Antibody variants against acylphosphatase

The binder, an antibody Fv, covers a surface of acylphosphatase made of two loops, an adjoining helix and neighbouring strand residues. All structures and shifts in binding described here are computed, and none is confirmed by measurement.

Target sequence: MSLRAVEYEVHGIVQGVWFRAHTQDKARQLGVVGWVMNTSQGTVKGEVQGRDAAVEEMKDWLATKGSPHSVIERCEFRNERELEALEYSSFSTKRR

Starting antibody: VH: QVQLVQSGAEVKKPGASVKVSCKAFGYTFTKYFIHWVRQAPGQGLEWVGWIYPNSGVTRYAQKFQGRVTMTRDTSISTAYMELSRLRSDDTAVYYCARWDDEYGDTDKDYWGQGTMVTVSS VL: DIQMTQSPSSVSASVGDRVTIACQASQSINDFGNWYQQRPGKAPQLLIYKASNLQSGVPSRFSGSGSGTDFTLTINSLQPEDFATYYCQQLYSRSLTFGGGTKLEIK

The predicted pose of the binder on its target:
């Protein structure tokens, strides 16, 4: 069993389009944990942890789909690493 | 204090166009979407579309695609909705609204007062 | 488009009554449903967001529940100011849709 973590930042029209709520919904659907928040720079950032296949599916969704009204210009991933155990118990939305 | 103020009532004939304005006060206009919703007399609410004032990007409900154009002028914090080839069933009150995706303490929605557009022959 | 079907279309009730309004989506919208109140001659106002959360300033006699396709707005101990039309809304799809409305009238 292989657990992975990755941090992300999504650029584009990603605030004001319910992106955080849809990210949390997708994460729960895929069985991944972590968090999502809006930044003062108008982006959405967070961390995803879970099994390899679920994390890859979540990365694809963050980079190419997002919420129905979003327009994703790019998505950056960083600090991708293997984990021995999950560091979060759920997928949470962080407020400003 | 956040406020959206719309242009006055319009009476149009079928085939004409109407352009409704929505001026924003009390917040940074470019940071929030403006949605347009209409309501025919005695009827329910119908989403027309949105504009993101920062970029001018729009999305329209399929029903209005090809007949609606949403624009903005960021220098005067004003959004516009233009509906063309008007028909009698376009008679409605047209609202602009600022909806927020931040649930909880800061997520008030703000609506304009509405603009009655009457299409009659 | 996702269709939102409200029932009943109208309700006649008295001050102090408990009223329940239902909304059914044509396909799952998870918990991406809102409820709006519209008083006569006024713009709609958000009451409930994401199925069950009260908007700031909304009295606690209002509550929402549901997920998937079935959603409920409940008003406990009706007050005179609650006589209005109520709309559900989905924001799950690219085309936002409202229910047909439920008019709450005084008996």
């Amino acid at each position: 069993m292989s657990l992975r973590a990755v941090e992300y930042e999504v650029h584009g029209i990603v605030q004001g389009v319910w992106f955080r709520a849809h990210t949390q919904d997708k994460a729960r659907q895929l069985g991944v944990v972590g968090w999502v928040m809006n930044t003062s720079q108008g982006t959405v950032k967070g961390e995803v942890q879970g099994r390899d296949a679920a994390v890859e599916e979540m990365k694809d969704w963050l980079a190419t789909k997002g919420s129905p009204h979003s327009v994703i210009e790019r998505c950056e991933f960083r600090n991708e690493r293997e984990l021995e155990a999950l560091e979060y118990s759920s997928f949470s939305t962080k407020r400003r | 204090q956040v406020q959206l103020v719309q242009s006055g009532a319009e009476v149009k004939k079928p085939g004409a166009s109407v352009k409704v304005s929505c001026k924003a006060f009390g917040y940074t206009f470019t940071k929030y979407f403006i949605h347009w919703v209409r309501q025919a007399p005695g009827q329910g609410l119908e989403w027309v579309g949105w504009i993101y004032p920062n970029s001018g990007v729009t999305r329209y409900a399929q029903k209005f695609q090809g007949r609606v154009t949403m624009t903005r002028d960021t220098s005067i914090s004003t959004a516009y909705m233009e509906l063309s080839r008007l028909r009698s069933d376009d008679t409605a009150v047209y609202y602009c609204a600022r909806w927020d995706d931040e649930y909880g303490d800061t997520d008030k929605d703000y609506w304009g007062q509405g603009t009655m557009v009457t299409v009659s022959s | 488009d996702i269709q939102m079907t409200q029932s009943p279309s109208s309700v006649s009730a008295s001050v102090g009554d408990r009223v329940t309004i239902a909304c059914q989506a044509s396909q799952s919208i998870n918990d991406f449903g809102n409820w709006y109140q519209q008083r006569p001659g006024k713009a709609p106002q958000l009451l409930i967001y994401k199925a069950s959360n009260l908007q700031s300033g909304v009295p606690s006699r209002f509550s929402g529940s549901g997920s998937g396709t079935d959603f409920t707005l409940t008003i406990n101990s009706l007050q005179p100011e609650d006589f209005a039309t109520y709309y559900c809304q989905q924001l799950y799809s690219r085309s936002l849709t409202f229910g047909g409305g439920t008019k709450l009238e005084i008996k």

Numbering runs sequentially along each chain, and residues without a heavy-chain or light-chain label belong to the target. Each design is compared with the working design, the best so far.

1. Can light-chain R94E be regarded as beneficial for engagement of the target? Prediction: Yes, highly beneficial, and it enters the working design. In CDR-L3, glutamate keeps arginine's contact with target Pro68 and backbone hydrogen bond to His69, but drops the bond to Pro68. Light-chain Ser93 also loses its bond to His69, while heavy-chain Asp105 meets Arg95. These contacts do not readily explain the gain.

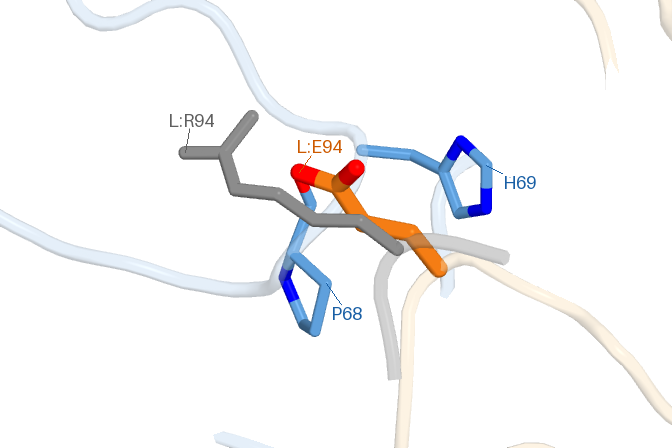
Light-chain R94E beside Pro68 and His69, with the old side chain gray, the new one orange and target residues blue. Here and below, any dashes link polar atoms that lie close in one sampled model; the text counts only contacts that most of the models share.

2. Verdict on heavy-chain V57Y? Prediction: Detrimental, so valine stays. This CDR-H2 valine rests against target Ile13. Tyrosine also reaches Val71, but light-chain Leu96 loses contact with His69, suggesting that the bulkier ring disturbs the fit elsewhere.

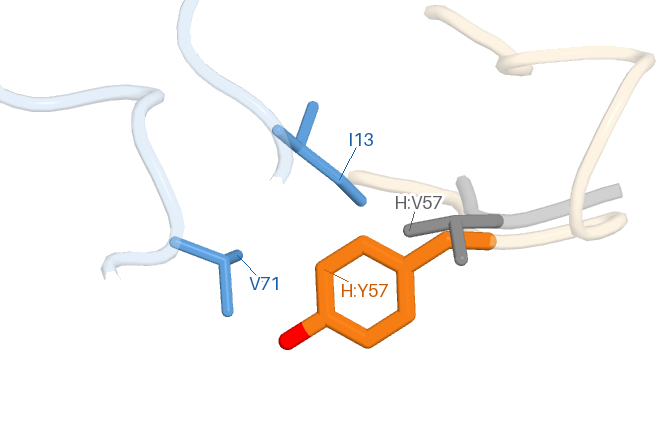
Heavy-chain V57Y beside target Ile13 and Val71.

3. Is light-chain E94D harmful or helpful to the complex? Prediction: Very harmful, so glutamate stays. Aspartate gives up the packing on target Pro68 and the backbone bond to His69, and heavy-chain Tyr103 loses its bond to Arg95. With the charge unchanged, side-chain length probably matters here.

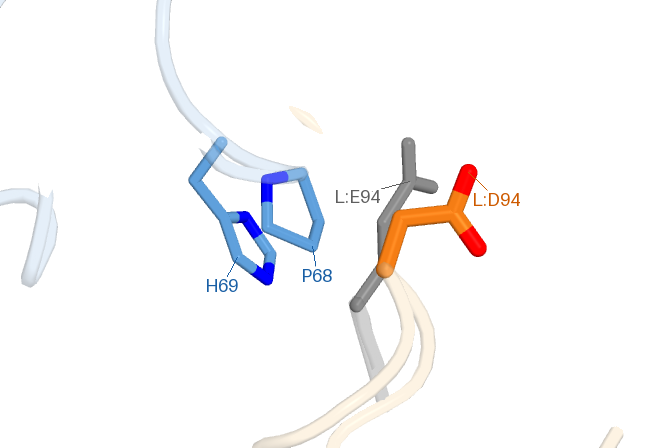
Light-chain E94D beside target Pro68 and His69.

4. Does heavy-chain D101E + light-chain F32M damage the interface? Prediction: No, binding likely holds, though the pair is not carried forward. In CDR-H3, glutamate keeps the salt bridge to target Arg20 and trades hydrogen bonds to Gly16 and Val17 for Phe19 and Asn38. In CDR-L1, methionine retains Ala21 and His22 and touches Trp18 instead of Asp25. Gains and losses may cancel.

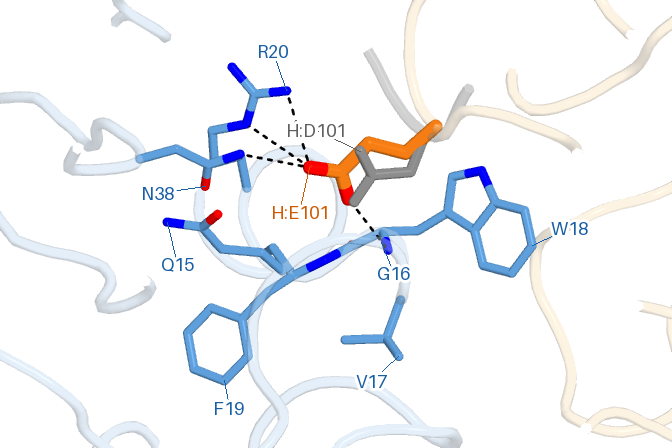
Heavy-chain D101E beside target Gln15 through Arg20 and Asn38.

5. Will light-chain S93G let the binder engage the target more strongly? Prediction: No, less strongly, so serine stays. This CDR-L3 serine only grazes target Pro68 and His69. Glycine gains a backbone bond to His69, but heavy-chain contacts with Trp18, Arg20 and Arg95 are lost, perhaps because a more flexible loop seats the binder differently.

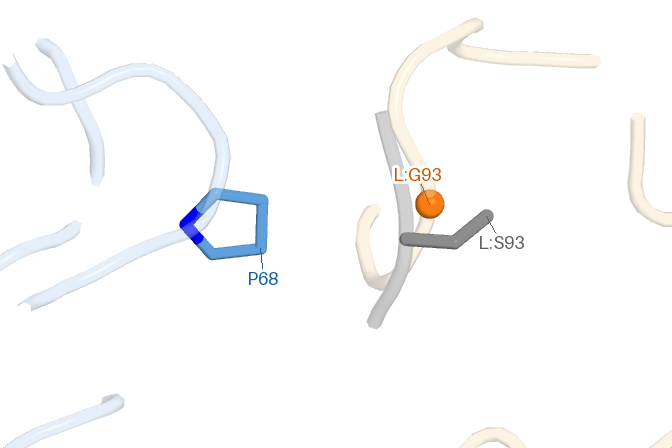
Light-chain S93G beside target Pro68.

6. Can light-chain F32T be regarded as beneficial? Prediction: No, it is highly detrimental and is set aside. Phenylalanine lies across Ala21, His22 and Asp25 on the target helix. Threonine may be too small to cover that surface, but this design yields no reliable pose from which to read contacts.

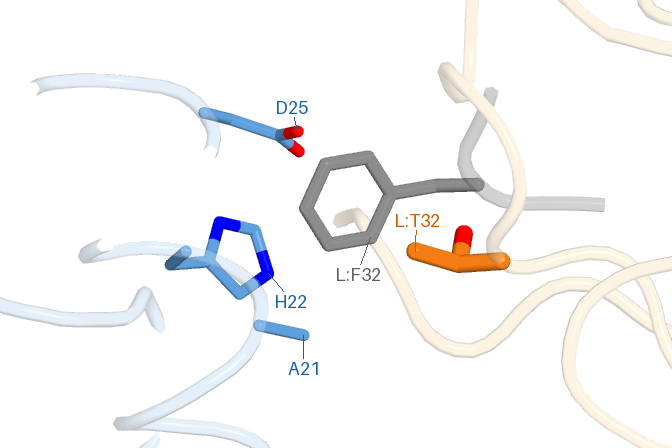
Light-chain F32T beside target Ala21, His22 and Asp25.

7. Verdict on heavy-chain D101E alone? Prediction: Detrimental, so aspartate stays. Aspartate hydrogen-bonds to the backbone of target Gly16, Val17 and Trp18 and pairs with Arg20. Glutamate retains just the packing and a backbone bond to Trp18, so the shorter acid seems to fit this loop better. By comparison, light-chain F32M appears to compensate in design 4.

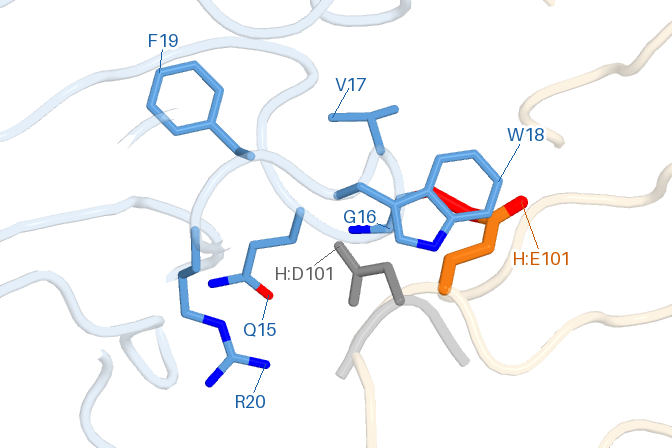
Heavy-chain D101E beside target Gln15 through Arg20.

8. Is light-chain N30Y harmful or helpful to the complex? Prediction: Very harmful, so asparagine stays. This CDR-L1 asparagine hydrogen-bonds to target Asp25, whereas tyrosine bonds to Gln29 instead. Heavy-chain links to Arg20 and Arg95 also disappear, suggesting that the longer side chain displaces the binder.

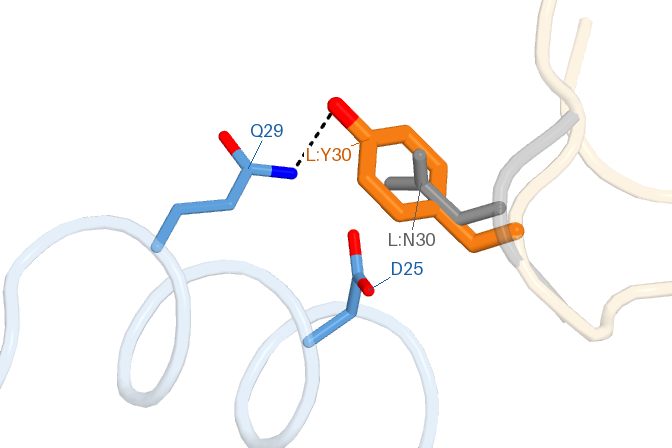
Light-chain N30Y beside target Asp25 and Gln29.

9. Does heavy-chain E102R damage the interface? Prediction: Yes, binding likely suffers greatly, and the change is dropped. This CDR-H3 glutamate forms a salt bridge with target Arg20. Arginine makes scant contact with Arg20 or Asn38, plausibly because the two positive charges repel.

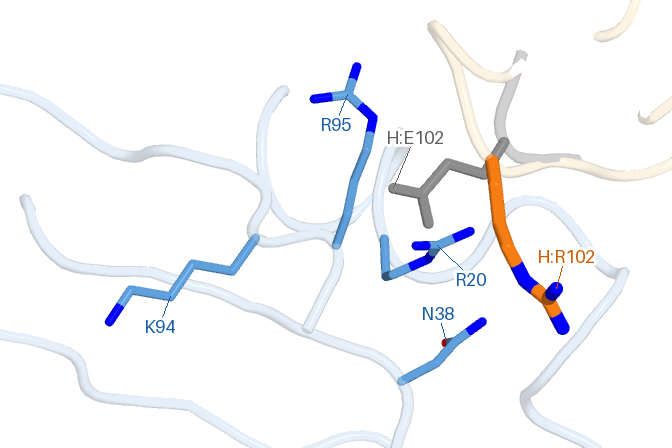
Heavy-chain E102R beside target Arg20, Asn38, Lys94 and Arg95.

10. Will heavy-chain W99I let the binder engage the target more strongly? Prediction: No, far less strongly, so tryptophan stays. Both residues touch target Trp18 from CDR-H3, but with isoleucine, contacts elsewhere with Arg95 and His69 are lost. The broad indole ring may also support the surrounding loops.

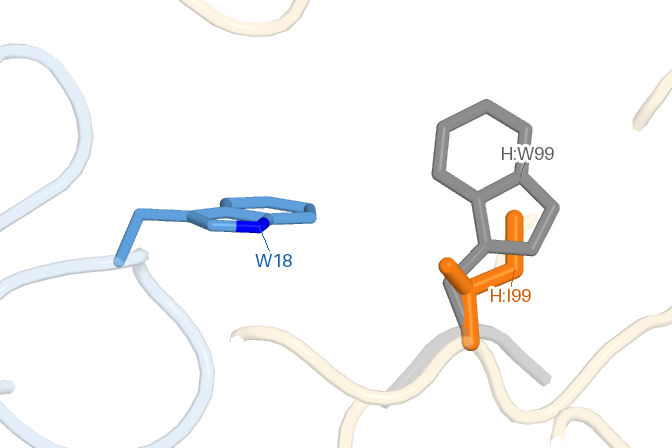
Heavy-chain W99I beside target Trp18.

11. Can heavy-chain F33T be regarded as beneficial? Prediction: No, it is highly detrimental, so phenylalanine stays. The CDR-H1 ring covers target Ile13, Gly16 and Val17, which threonine hardly reaches. This nonpolar patch probably needs a large hydrophobic partner.

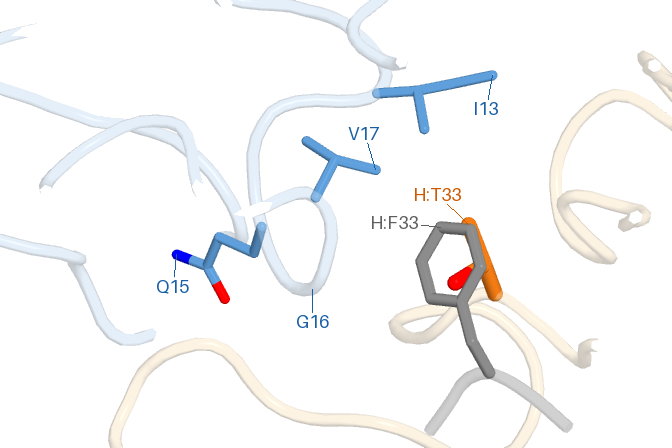
Heavy-chain F33T beside target Ile13, Gln15, Gly16 and Val17.

12. Verdict on heavy-chain E102D? Prediction: Beneficial, and it joins the working design. Glutamate pairs with target Arg20 alone, while aspartate forms salt bridges with both Arg20 and Arg95, although heavy-chain Asp105 no longer touches Arg95. The shorter acid seems better placed in this basic patch.

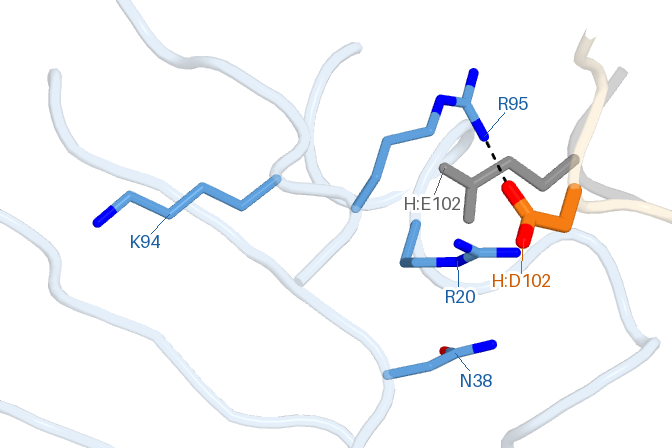
Heavy-chain E102D beside target Arg20, Asn38, Lys94 and Arg95.

13. Is heavy-chain W50S harmful or helpful to the complex? Prediction: Harmful, so tryptophan stays. From CDR-H2, it both packs against and hydrogen-bonds to target His69. Serine is apparently too short for either role, and heavy-chain Arg59 also loses its bond to Pro68. New CDR-H3 hydrogen bonds do not seem to compensate.

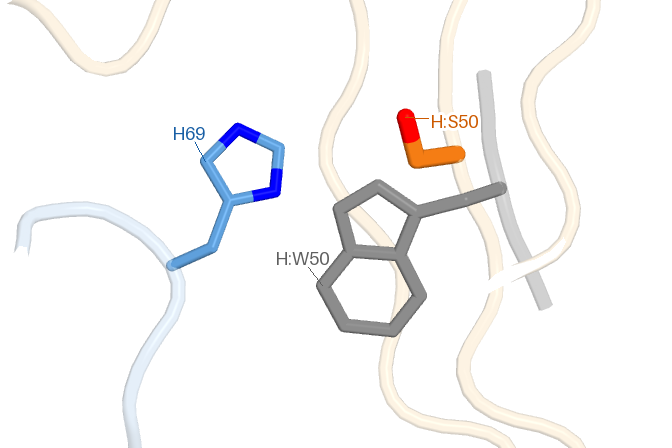
Heavy-chain W50S beside target His69.

14. Does heavy-chain D101W + light-chain E94N damage the interface? Prediction: Yes, binding likely suffers greatly, and both are dropped. Tryptophan touches target Trp18 but forfeits aspartate's bonds to the loop backbone and its salt bridge to Arg20. Asparagine keeps the backbone bond to His69 but loses the Pro68 packing. Either change, or both, could be responsible.

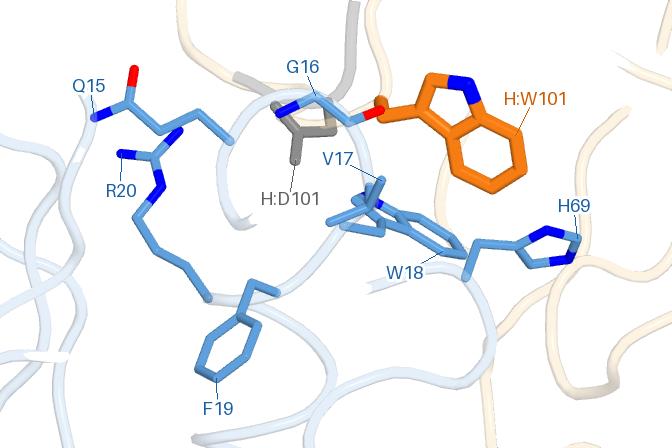
Heavy-chain D101W with target Gln15 through Arg20 and His69.

15. Will heavy-chain F33N + light-chain F32S let the binder engage the target more strongly? Prediction: No, far less strongly, so both rings stay. The binder adopts a different pose. Asparagine bonds to target Gly16 but leaves Ile13 and Val17, and serine has no stable contact in place of the helix packing. Losing both aromatic surfaces probably unseats the binder.

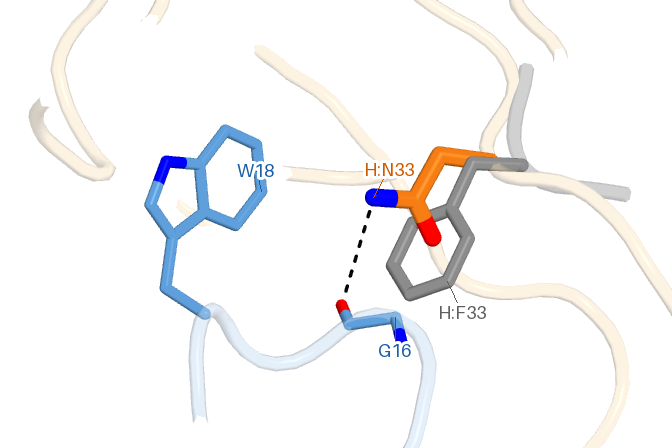
Heavy-chain F33N beside target Gly16 and Trp18, with the previous binder overlaid on this design's pose.

16. Can heavy-chain D100I + light-chain L96M be regarded as beneficial? Prediction: Yes, and both join the working design. In CDR-H3, isoleucine only skims target Trp18, as aspartate does. In CDR-L3, methionine keeps leucine's contact with His69 but leaves Trp18. Heavy-chain Asp102 now touches Trp18 and bonds to the backbone of Arg20 and Ala21, giving up its Arg95 salt bridge. This rearrangement may explain the gain, but neither change can be credited alone.

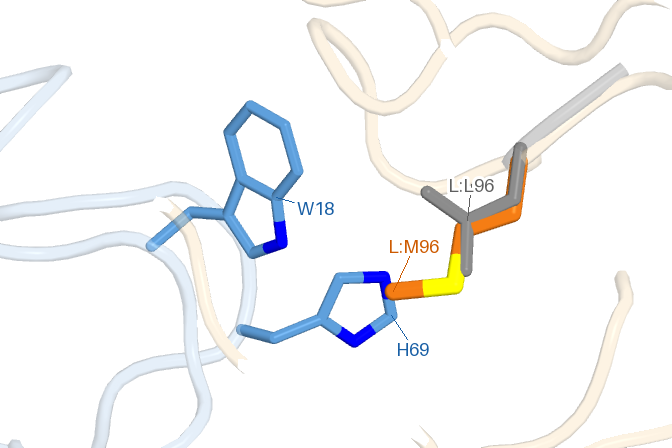
Light-chain L96M beside target Trp18 and His69.

17. Verdict on heavy-chain I100F + light-chain Y92F? Prediction: Highly detrimental, and neither is kept. Both positions have little target contact before or after. However, heavy-chain hydrogen bonds to target Val17 and Thr93 vanish, and light-chain Asp31 comes close to the similarly charged Asp25. The harm seems indirect and cannot be assigned to one change.

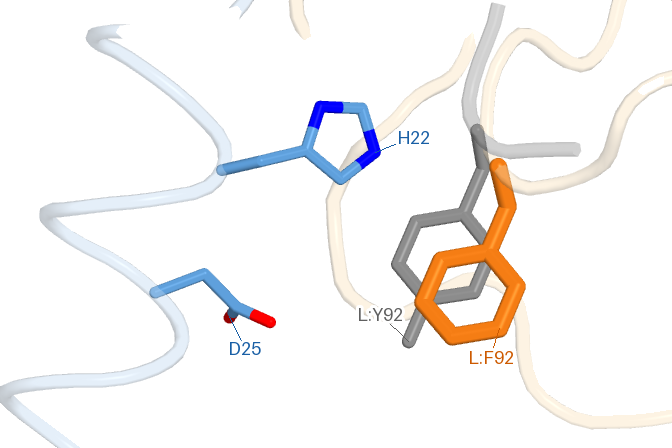
Light-chain Y92F beside target His22 and Asp25.

The best overall is design 16, predicted to be far better than the start. It carries heavy-chain D100I + E102D and light-chain R94E + L96M.

Final antibody: VH: QVQLVQSGAEVKKPGASVKVSCKAFGYTFTKYFIHWVRQAPGQGLEWVGWIYPNSGVTRYAQKFQGRVTMTRDTSISTAYMELSRLRSDDTAVYYCARWIDDYGDTDKDYWGQGTMVTVSS VL: DIQMTQSPSSVSASVGDRVTIACQASQSINDFGNWYQQRPGKAPQLLIYKASNLQSGVPSRFSGSGSGTDFTLTINSLQPEDFATYYCQQLYSESMTFGGGTKLEIK

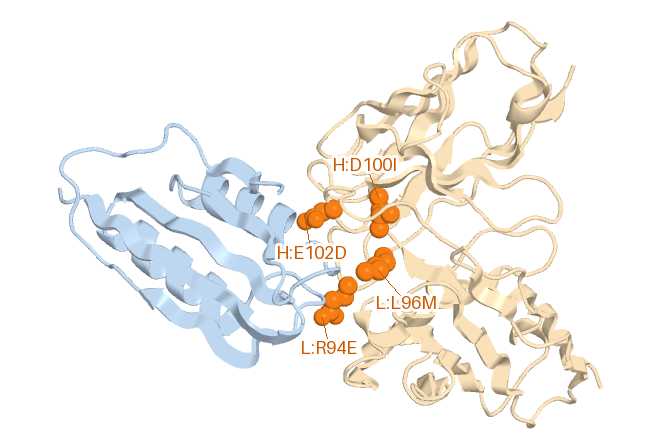
The whole final complex, with the target pale blue, the binder pale orange and side chains that differ from the start as orange spheres.

For this target, the predictions favor short acids at heavy-chain 101 and 102, which bond to the backbone around target Trp18 and pair with Arg20. Around them they favor aromatic cover: heavy-chain Phe33 on the Ile13 patch, heavy-chain Trp99 near Trp18, heavy-chain Trp50 on His69, and light-chain Phe32 on the helix, where methionine is tolerated in one pairing. They also favor light-chain Glu94 beside His69, light-chain Asn30 at Asp25, and heavy-chain Ile100 together with light-chain Met96.

They disfavor replacing those rings with much smaller side chains, placing positive charge against Arg20, shortening light-chain Glu94, putting glycine at light-chain 93, and introducing bulky tyrosine at heavy-chain 57 or light-chain 30.